The target was a CRM domain-containing protein from Fusobacteriota, with the sequence: MKLNSKQRDFLRKEAHDLDPIVRIGKDGMSHNLVESFLQAIESRELIKVKILQNSEVDKKEVAFELAEKTGSELVGIIGKTLIFYKENKDNPVVSEVLKKI

The starting design was a 69-residue minibinder: MSLREALERFLERASEKELFRAYRAFRRFLERQGLIPPSEEPEYEYYPPEELKEKMEEMMDILEAALAQ

This is the structural model for those sequences.
Amino acid sequence: MKLNSKQRDFLRKEAHDLDPIVRIGKDGMSHNLVESFLQAIESRELIKVKILQNSEVDKKEVAFELAEKTGSELVGIIGKTLIFYKENKDNPVVSEVLKKI
Amino acid sequence: MSLREALERFLERASEKELFRAYRAFRRFLERQGLIPPSEEPEYEYYPPEELKEKMEEMMDILEAALAQ
Repeated sequence: MKLNSKQRDFLRKEAHDLDPIVRIGKDGMSHNLVESFLQAIESRELIKVKILQNSEVDKKEVAFELAEKTGSELVGIIGKTLIFYKENKDNPVVSEVLKKI
Repeated sequence: MSLREALERFLERASEKELFRAYRAFRRFLERQGLIPPSEEPEYEYYPPEELKEKMEEMMDILEAALAQ
């Protein structure tokens, strides 16, 4: 699903109150990170990922790679926080409202 | 050349960094003019280039409407 500007604005606003539930540490991109990401986003559709202080990853590079590997949409980057969206048609949470925008 | 034509030429050739800087400058200009409300959101460090182009087109619509009054 291709998101327009207003839909992306909505997702960023919705993410504002979320706590990051996926963390990127010393290991950076890993199979475990991708699995943790997919488990988290499946039931939520919209999540924040936190890059820990001990991580030396380039945040844009890791954000793009993570979006690609998980089939999710990168919605925003602010500080050490990455915001991702992925529609789950079997268990919609955010996507039903998003489609009306 | 009109403002709209200048914008379109810029959007066609601008790099990703130029788009981002132009977007922030244009938004802040419209905020100072009272044409859009001040943003209360944090300043995000990434927007897709296509989104920035879409936002600047919308801001140009606002400016053109204000100039026509």

The site comprised a charged helical patch on the target (S5, K6, R8, D9, R12) and a largely hydrophobic strand surface (L74 to I78, and I83), bordered by G79, K59, K60 and F64. The binder met the patch mainly with its third helix and the strand surface with the preceding loop. All structures and binding outcomes described here were computed, and none was measured experimentally. Each mutant was made from, and compared with, the best design so far, termed the baseline. Edited positions belong to the binder, and their contact partners to the target.

Y47I/E51D altered a loop tyrosine that lay against R12 and a third-helix glutamate that formed salt bridges with R8 and R12, close to the like-charged D9. The prediction placed this mutant ahead of the starting design, and it became the baseline. I47 still met R12, while D51 kept both bridges, hydrogen-bonded to S5 and no longer crowded D9. Binder Y46 gained a backbone hydrogen bond to I77, although binder E45 and K55 lost bonds to G79 and S5. The shorter acid may have eased repulsion, but the edits were not separated.

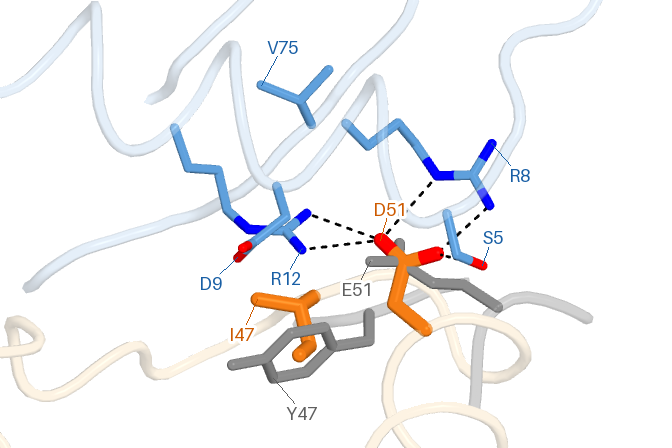
E51D and Y47I beside target S5, R8, D9 and R12, with old side chains gray, new ones orange and target residues blue. Dashes in these pictures mark polar contacts in a single prediction; the text counts only contacts that most of the models share.

E16D/E41G shortened a second-helix acid paired with K60 and removed a loop acid near D9. The computed effect on binding was strongly negative. The mutant could not be placed reliably on the target, so no contacts were available to explain the loss.

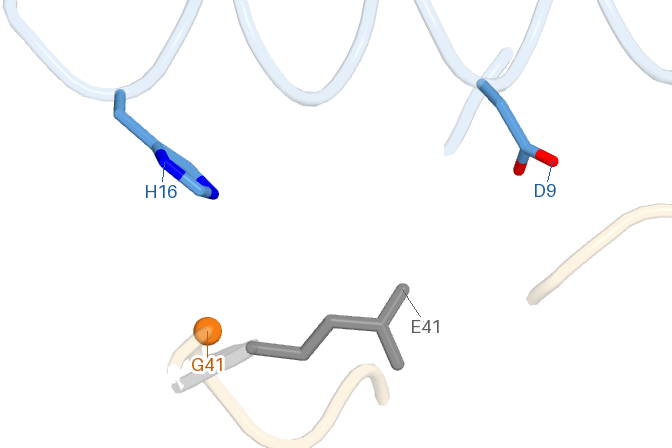
E41G with target D9 and H16.

F20E/E43Y/E45D/P49A included loop residue E45, which paired with K59 and bonded to the backbone of I77. E43 only grazed I78, and F20 and P49 had no stable partners. Under these edits, predicted affinity went up, and all four were carried forward. D45 retained both interactions, packed against I77 and restored the bond to the G79 backbone, whereas E20 and Y43 made only marginal contact and A49 none. Aspartate plausibly fitted the strand more closely, though its contribution was not isolated.

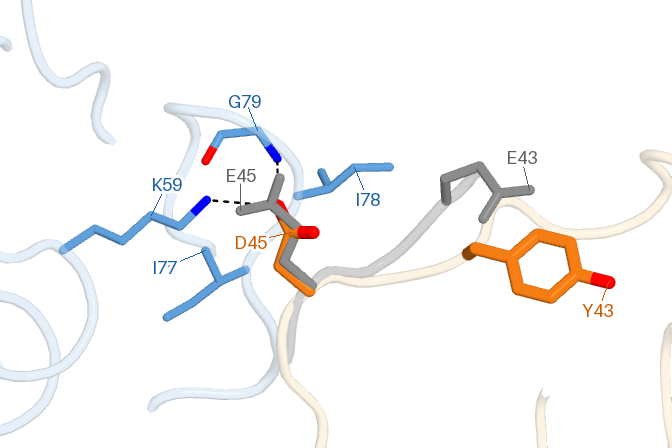
E45D and E43Y with target K59, I77, I78 and G79.

Y43N/D45V/Y46F/D51E changed the peripheral Y43, both salt-bridging aspartates, and Y46, which nestled among K60, F64, L74, G76 and I77. The expectation was that binding would weaken greatly. No dependable pose emerged, and the loss of the acid facing K59 was only one possible cause.

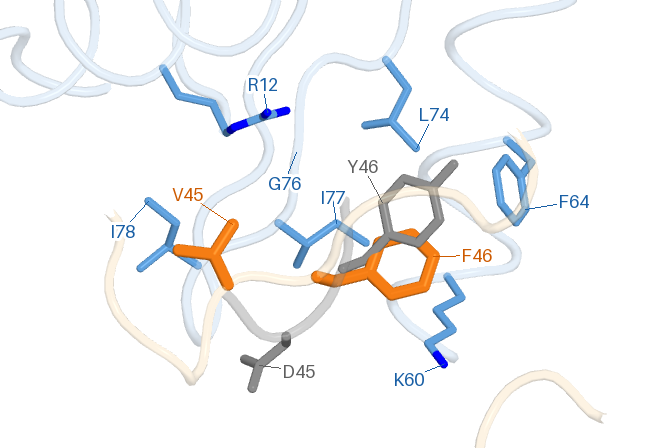
Y46F and D45V with target K60, F64, L74, I77 and their neighbours.

E16D/E58D shortened two helical acids that paired with K60 and K6, respectively. This variant roughly kept its modelled affinity and was not adopted. D58 still reached K6, but D16 lost K60, suggesting that this bridge was dispensable in the current baseline.

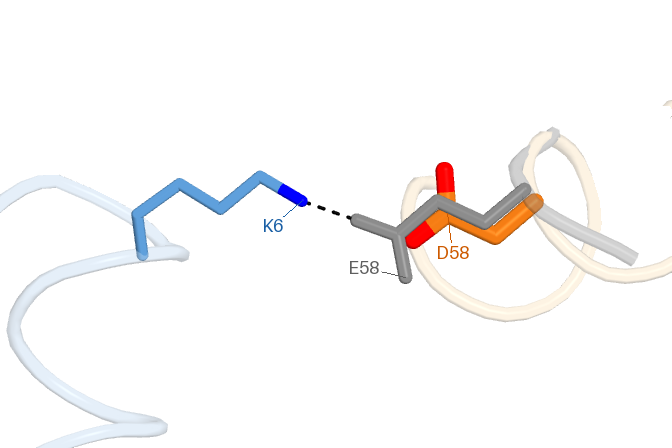
E58D with target K6.

D45G/D51E removed the side chain facing K59 and lengthened the one between R8 and R12. The pair was expected to weaken binding severely. The binder shifted, leaving G45 scarcely in touch with the strand, while E51 lost its bridge to R8 and again approached D9. Binder P42 and Y44 also lost contact with I78 and R12, respectively, so both halves of the interface appeared to suffer.

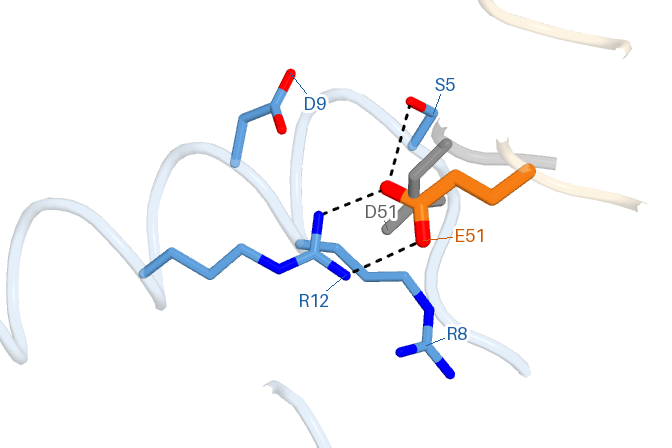
D51E with target S5, R8, D9 and R12.

E41Y/Y46D/I47E/P48Y rewrote the loop where E41 neared D9, Y46 covered the hydrophobic surface, and I47 and P48 rested on R12 and R8. In the calculations it came out far behind the baseline, without a credible bound arrangement. Placing a charge against target F64 and L74 would probably be costly, although any of the edits could have contributed.

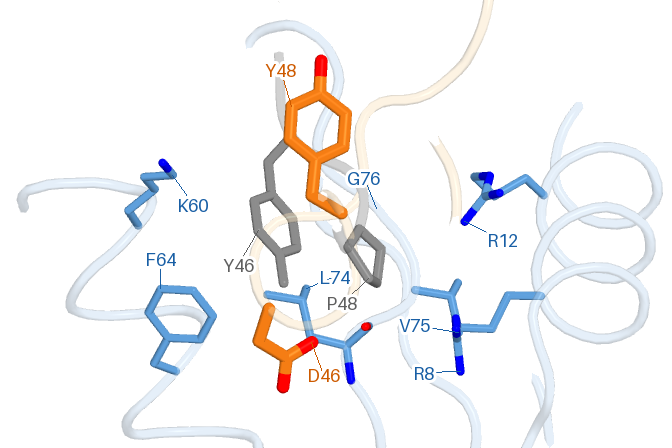
Y46D and P48Y, laid onto the baseline pose, with target R8, R12, K60, F64 and L74.

E58D/D61S changed the third-helix partner of K6 and a nearby acid with no lasting contact. The predicted effect was about neutral, and the baseline stood. Neither new residue engaged the target steadily, implying that the bridge from position 58 added little.

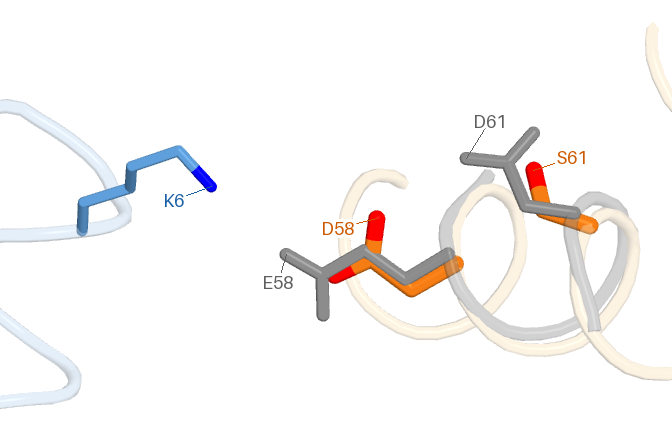
E58D and D61S with target K6.

E54R/K55Y replaced a third-helix acid touching S5 and K6 and a lysine paired with D9. Computed affinity went down. R54 bridged to D9 and Y55 hydrogen-bonded to D9 and R12, but the binder's salt bridges to K6 disappeared and R54 sat near R12. The new contacts apparently did not offset a poorer charge match to this basic patch.

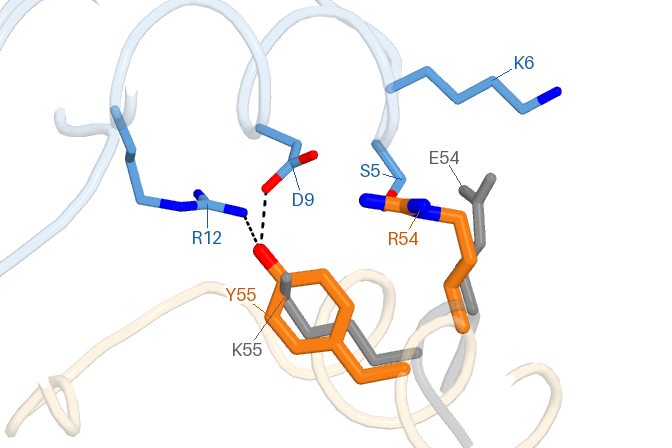
E54R and K55Y with target S5, K6, D9 and R12.

E41H/E50S exchanged the loop acid near D9 and a third-helix acid that bonded to S5 and paired with R8. The model suggested weaker binding. H41 leaned on H16, and S50 held R8 through a hydrogen bond alone, so the lost charge pairing may have outweighed any relief near D9.

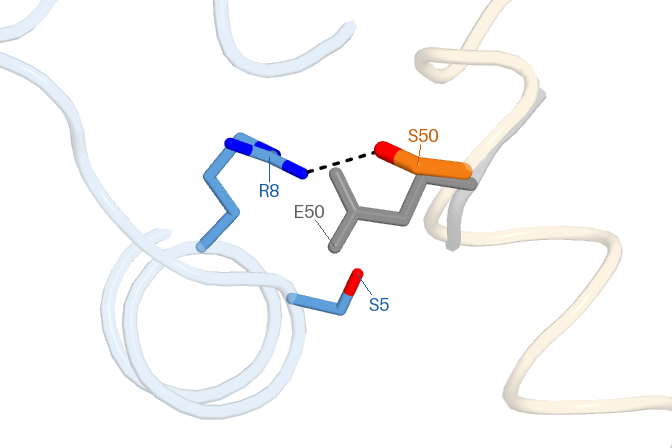
E50S with target S5 and R8.

S39E/M60L involved a loop position and a third-helix position, neither in sustained contact with the target. The variant gained predicted affinity and became the baseline. Neither new residue found a partner, so the contacts did not explain the gain.

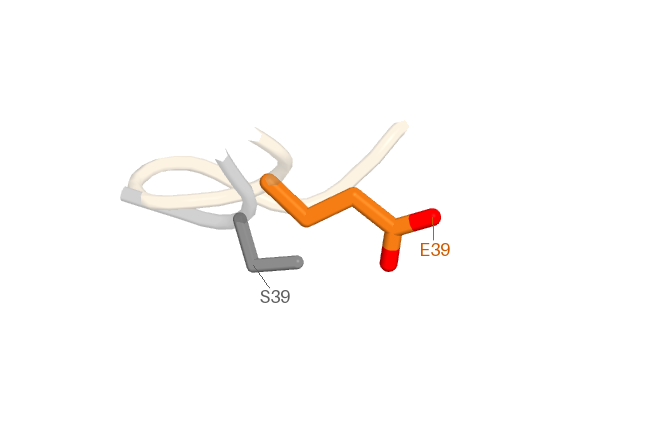
S39E, with no target residue near enough to draw.

D45A/E50K removed the acid paired with K59 and reversed the charge facing R8. It was expected to impair binding greatly. A45 kept its backbone bond and packing with I77 but lost K59 and G79, while K50 merely brushed S5 and R8. The missing salt bridges were the likeliest cause.

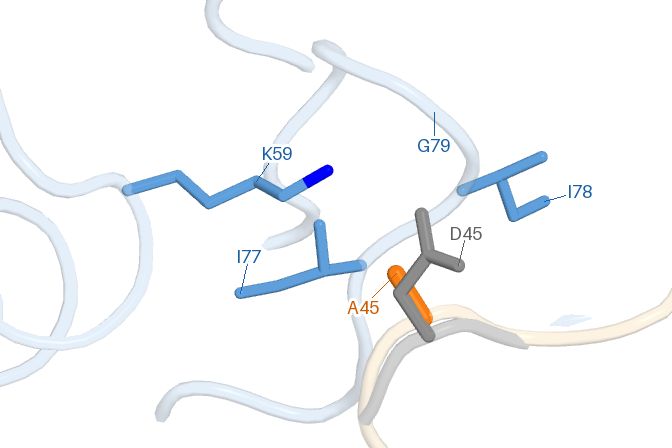
D45A with target K59, I77, I78 and G79.

Q33R/Y43D/E54Q/E58D altered a non-contacting second-helix residue, the tyrosine skimming I78, and both acids paired with K6, of which E54 also bonded to S5. It was predicted to fall behind the baseline. Q54 retained only packing against S5, D58 disengaged, and R33 and D43 gained nothing. Leaving target K6 unpaired probably contributed.

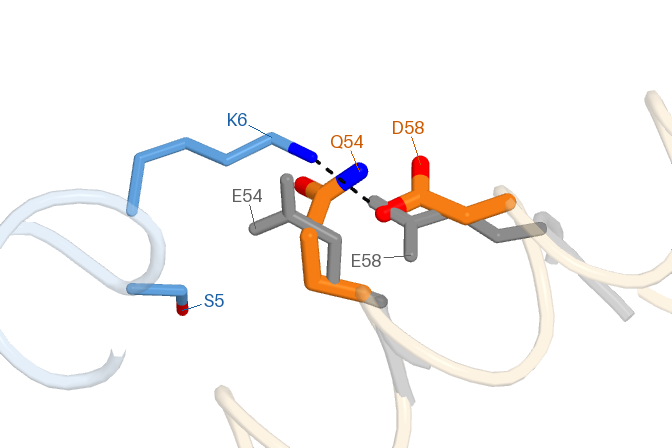
E54Q and E58D with target S5 and K6.

E39D/E41G/E54Q/M56Q combined the same edit facing S5 and K6 with removal of the acid near D9 and changes at two non-contacting positions. The modelled effect was strongly negative. Q54 again lost its polar interactions, and the other new residues made no stable contact. The size of the loss was unexplained, although glycine might have loosened the loop, or M56Q disturbed the binder's own packing.

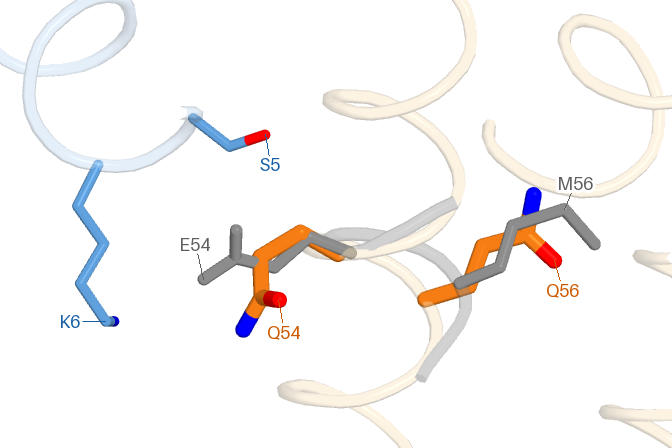
E54Q and M56Q with target S5 and K6.

Y44W/Y46L enlarged the loop ring lying on R12 and I78 and removed the ring beside F64 and L74. Under these edits, predicted affinity fell steeply, and the binding mode became uncertain. Both replacements were hydrophobic, which suggested that shape mattered at one or both positions.

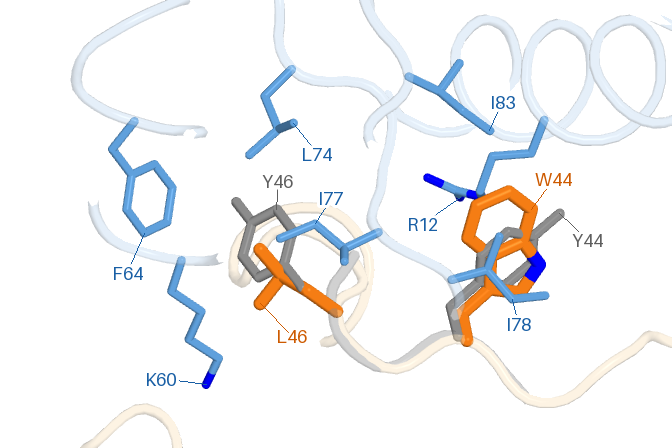
Y46L and Y44W with target R12, F64, L74, I78 and their neighbours.

Y44E/I47N/E50R/E54R replaced two loop residues resting on R12 and the acids paired with R8 and K6. The calculations pointed to much weaker binding and gave no trustworthy placement. Lost packing and arginines directed at a basic surface were both plausible causes.

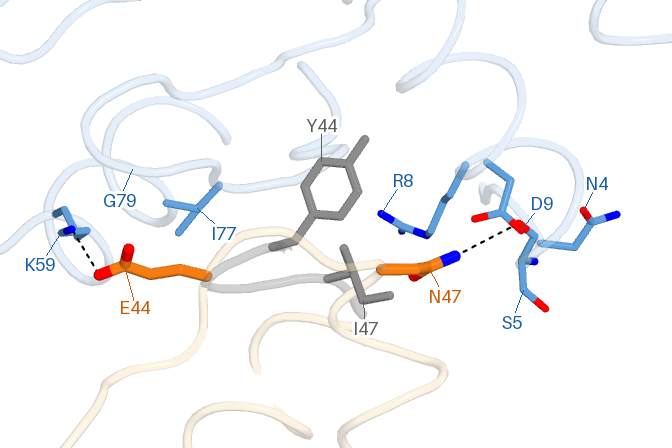
Y44E and I47N with target S5, R8, D9, K59, I77 and their neighbours.

E41D/D45N shortened the acid near D9 and converted the partner of K59 to its amide. The variant suffered a large loss of computed affinity. N45 preserved the I77 and G79 contacts but offered K59 only a hydrogen bond; D41 had no regular partner, and binder Y46 lost G76. With the shape at position 45 nearly conserved, the result implicated its charge, though E41D could not be excluded.

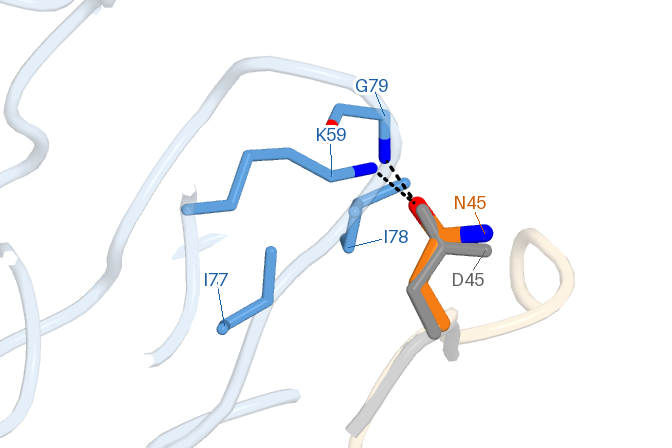
D45N with target K59, I77, I78 and G79.

Y43D/E54Q changed the tyrosine at the edge of I78 and the glutamate engaging S5 and K6. It was expected to weaken binding. D43 remained marginal, and Q54 touched S5 without the hydrogen bond or the K6 bridge. Those lost interactions were the more likely cause, consistent with every mutant that replaced E54.

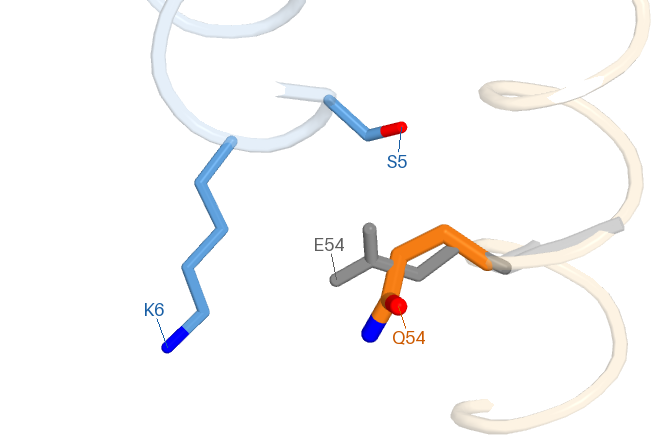
E54Q with target S5 and K6.

The best design carried F20E/S39E/E43Y/E45D/Y47I/P49A/E51D/M60L, had a confidently modelled interface, and was predicted to bind far better than the start. Its sequence was: MSLREALERFLERASEKELERAYRAFRRFLERQGLIPPEEEPYYDYIPAEDLKEKMEEMLDILEAALAQ

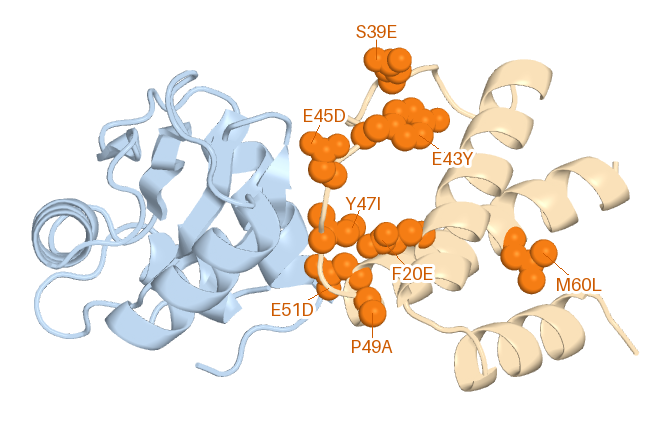
The final complex, with the target pale blue, the binder pale orange and side chains differing from the start as orange spheres.

Overall, the predictions favored a binder loop fitted closely to the target strand. At its centre were an aspartate at position 45, paired with K59, and a tyrosine at 46, lying against F64 and L74, both with backbone bonds to I77. Binder P42, Y44, I47 and P48 supplied ring or aliphatic packing against I78, R12 and R8. On the third helix, the predictions favored acids facing the basic patch: glutamate at 50 for R8, the shorter aspartate at 51 for S5, R8 and R12, and glutamate at 54 for S5 and K6, with binder K55 answering target D9. The bridges from positions 16 and 58 appeared less important.

The predictions disfavored mutants that neutralized position 45, replaced either tyrosine at 44 or 46, or removed or reversed the charge at 50 or 54. Every mutant replacing binder E41 also fared worse, despite that residue's proximity to target D9. Because edits always came in groups, these preferences remained inferences from recurring patterns.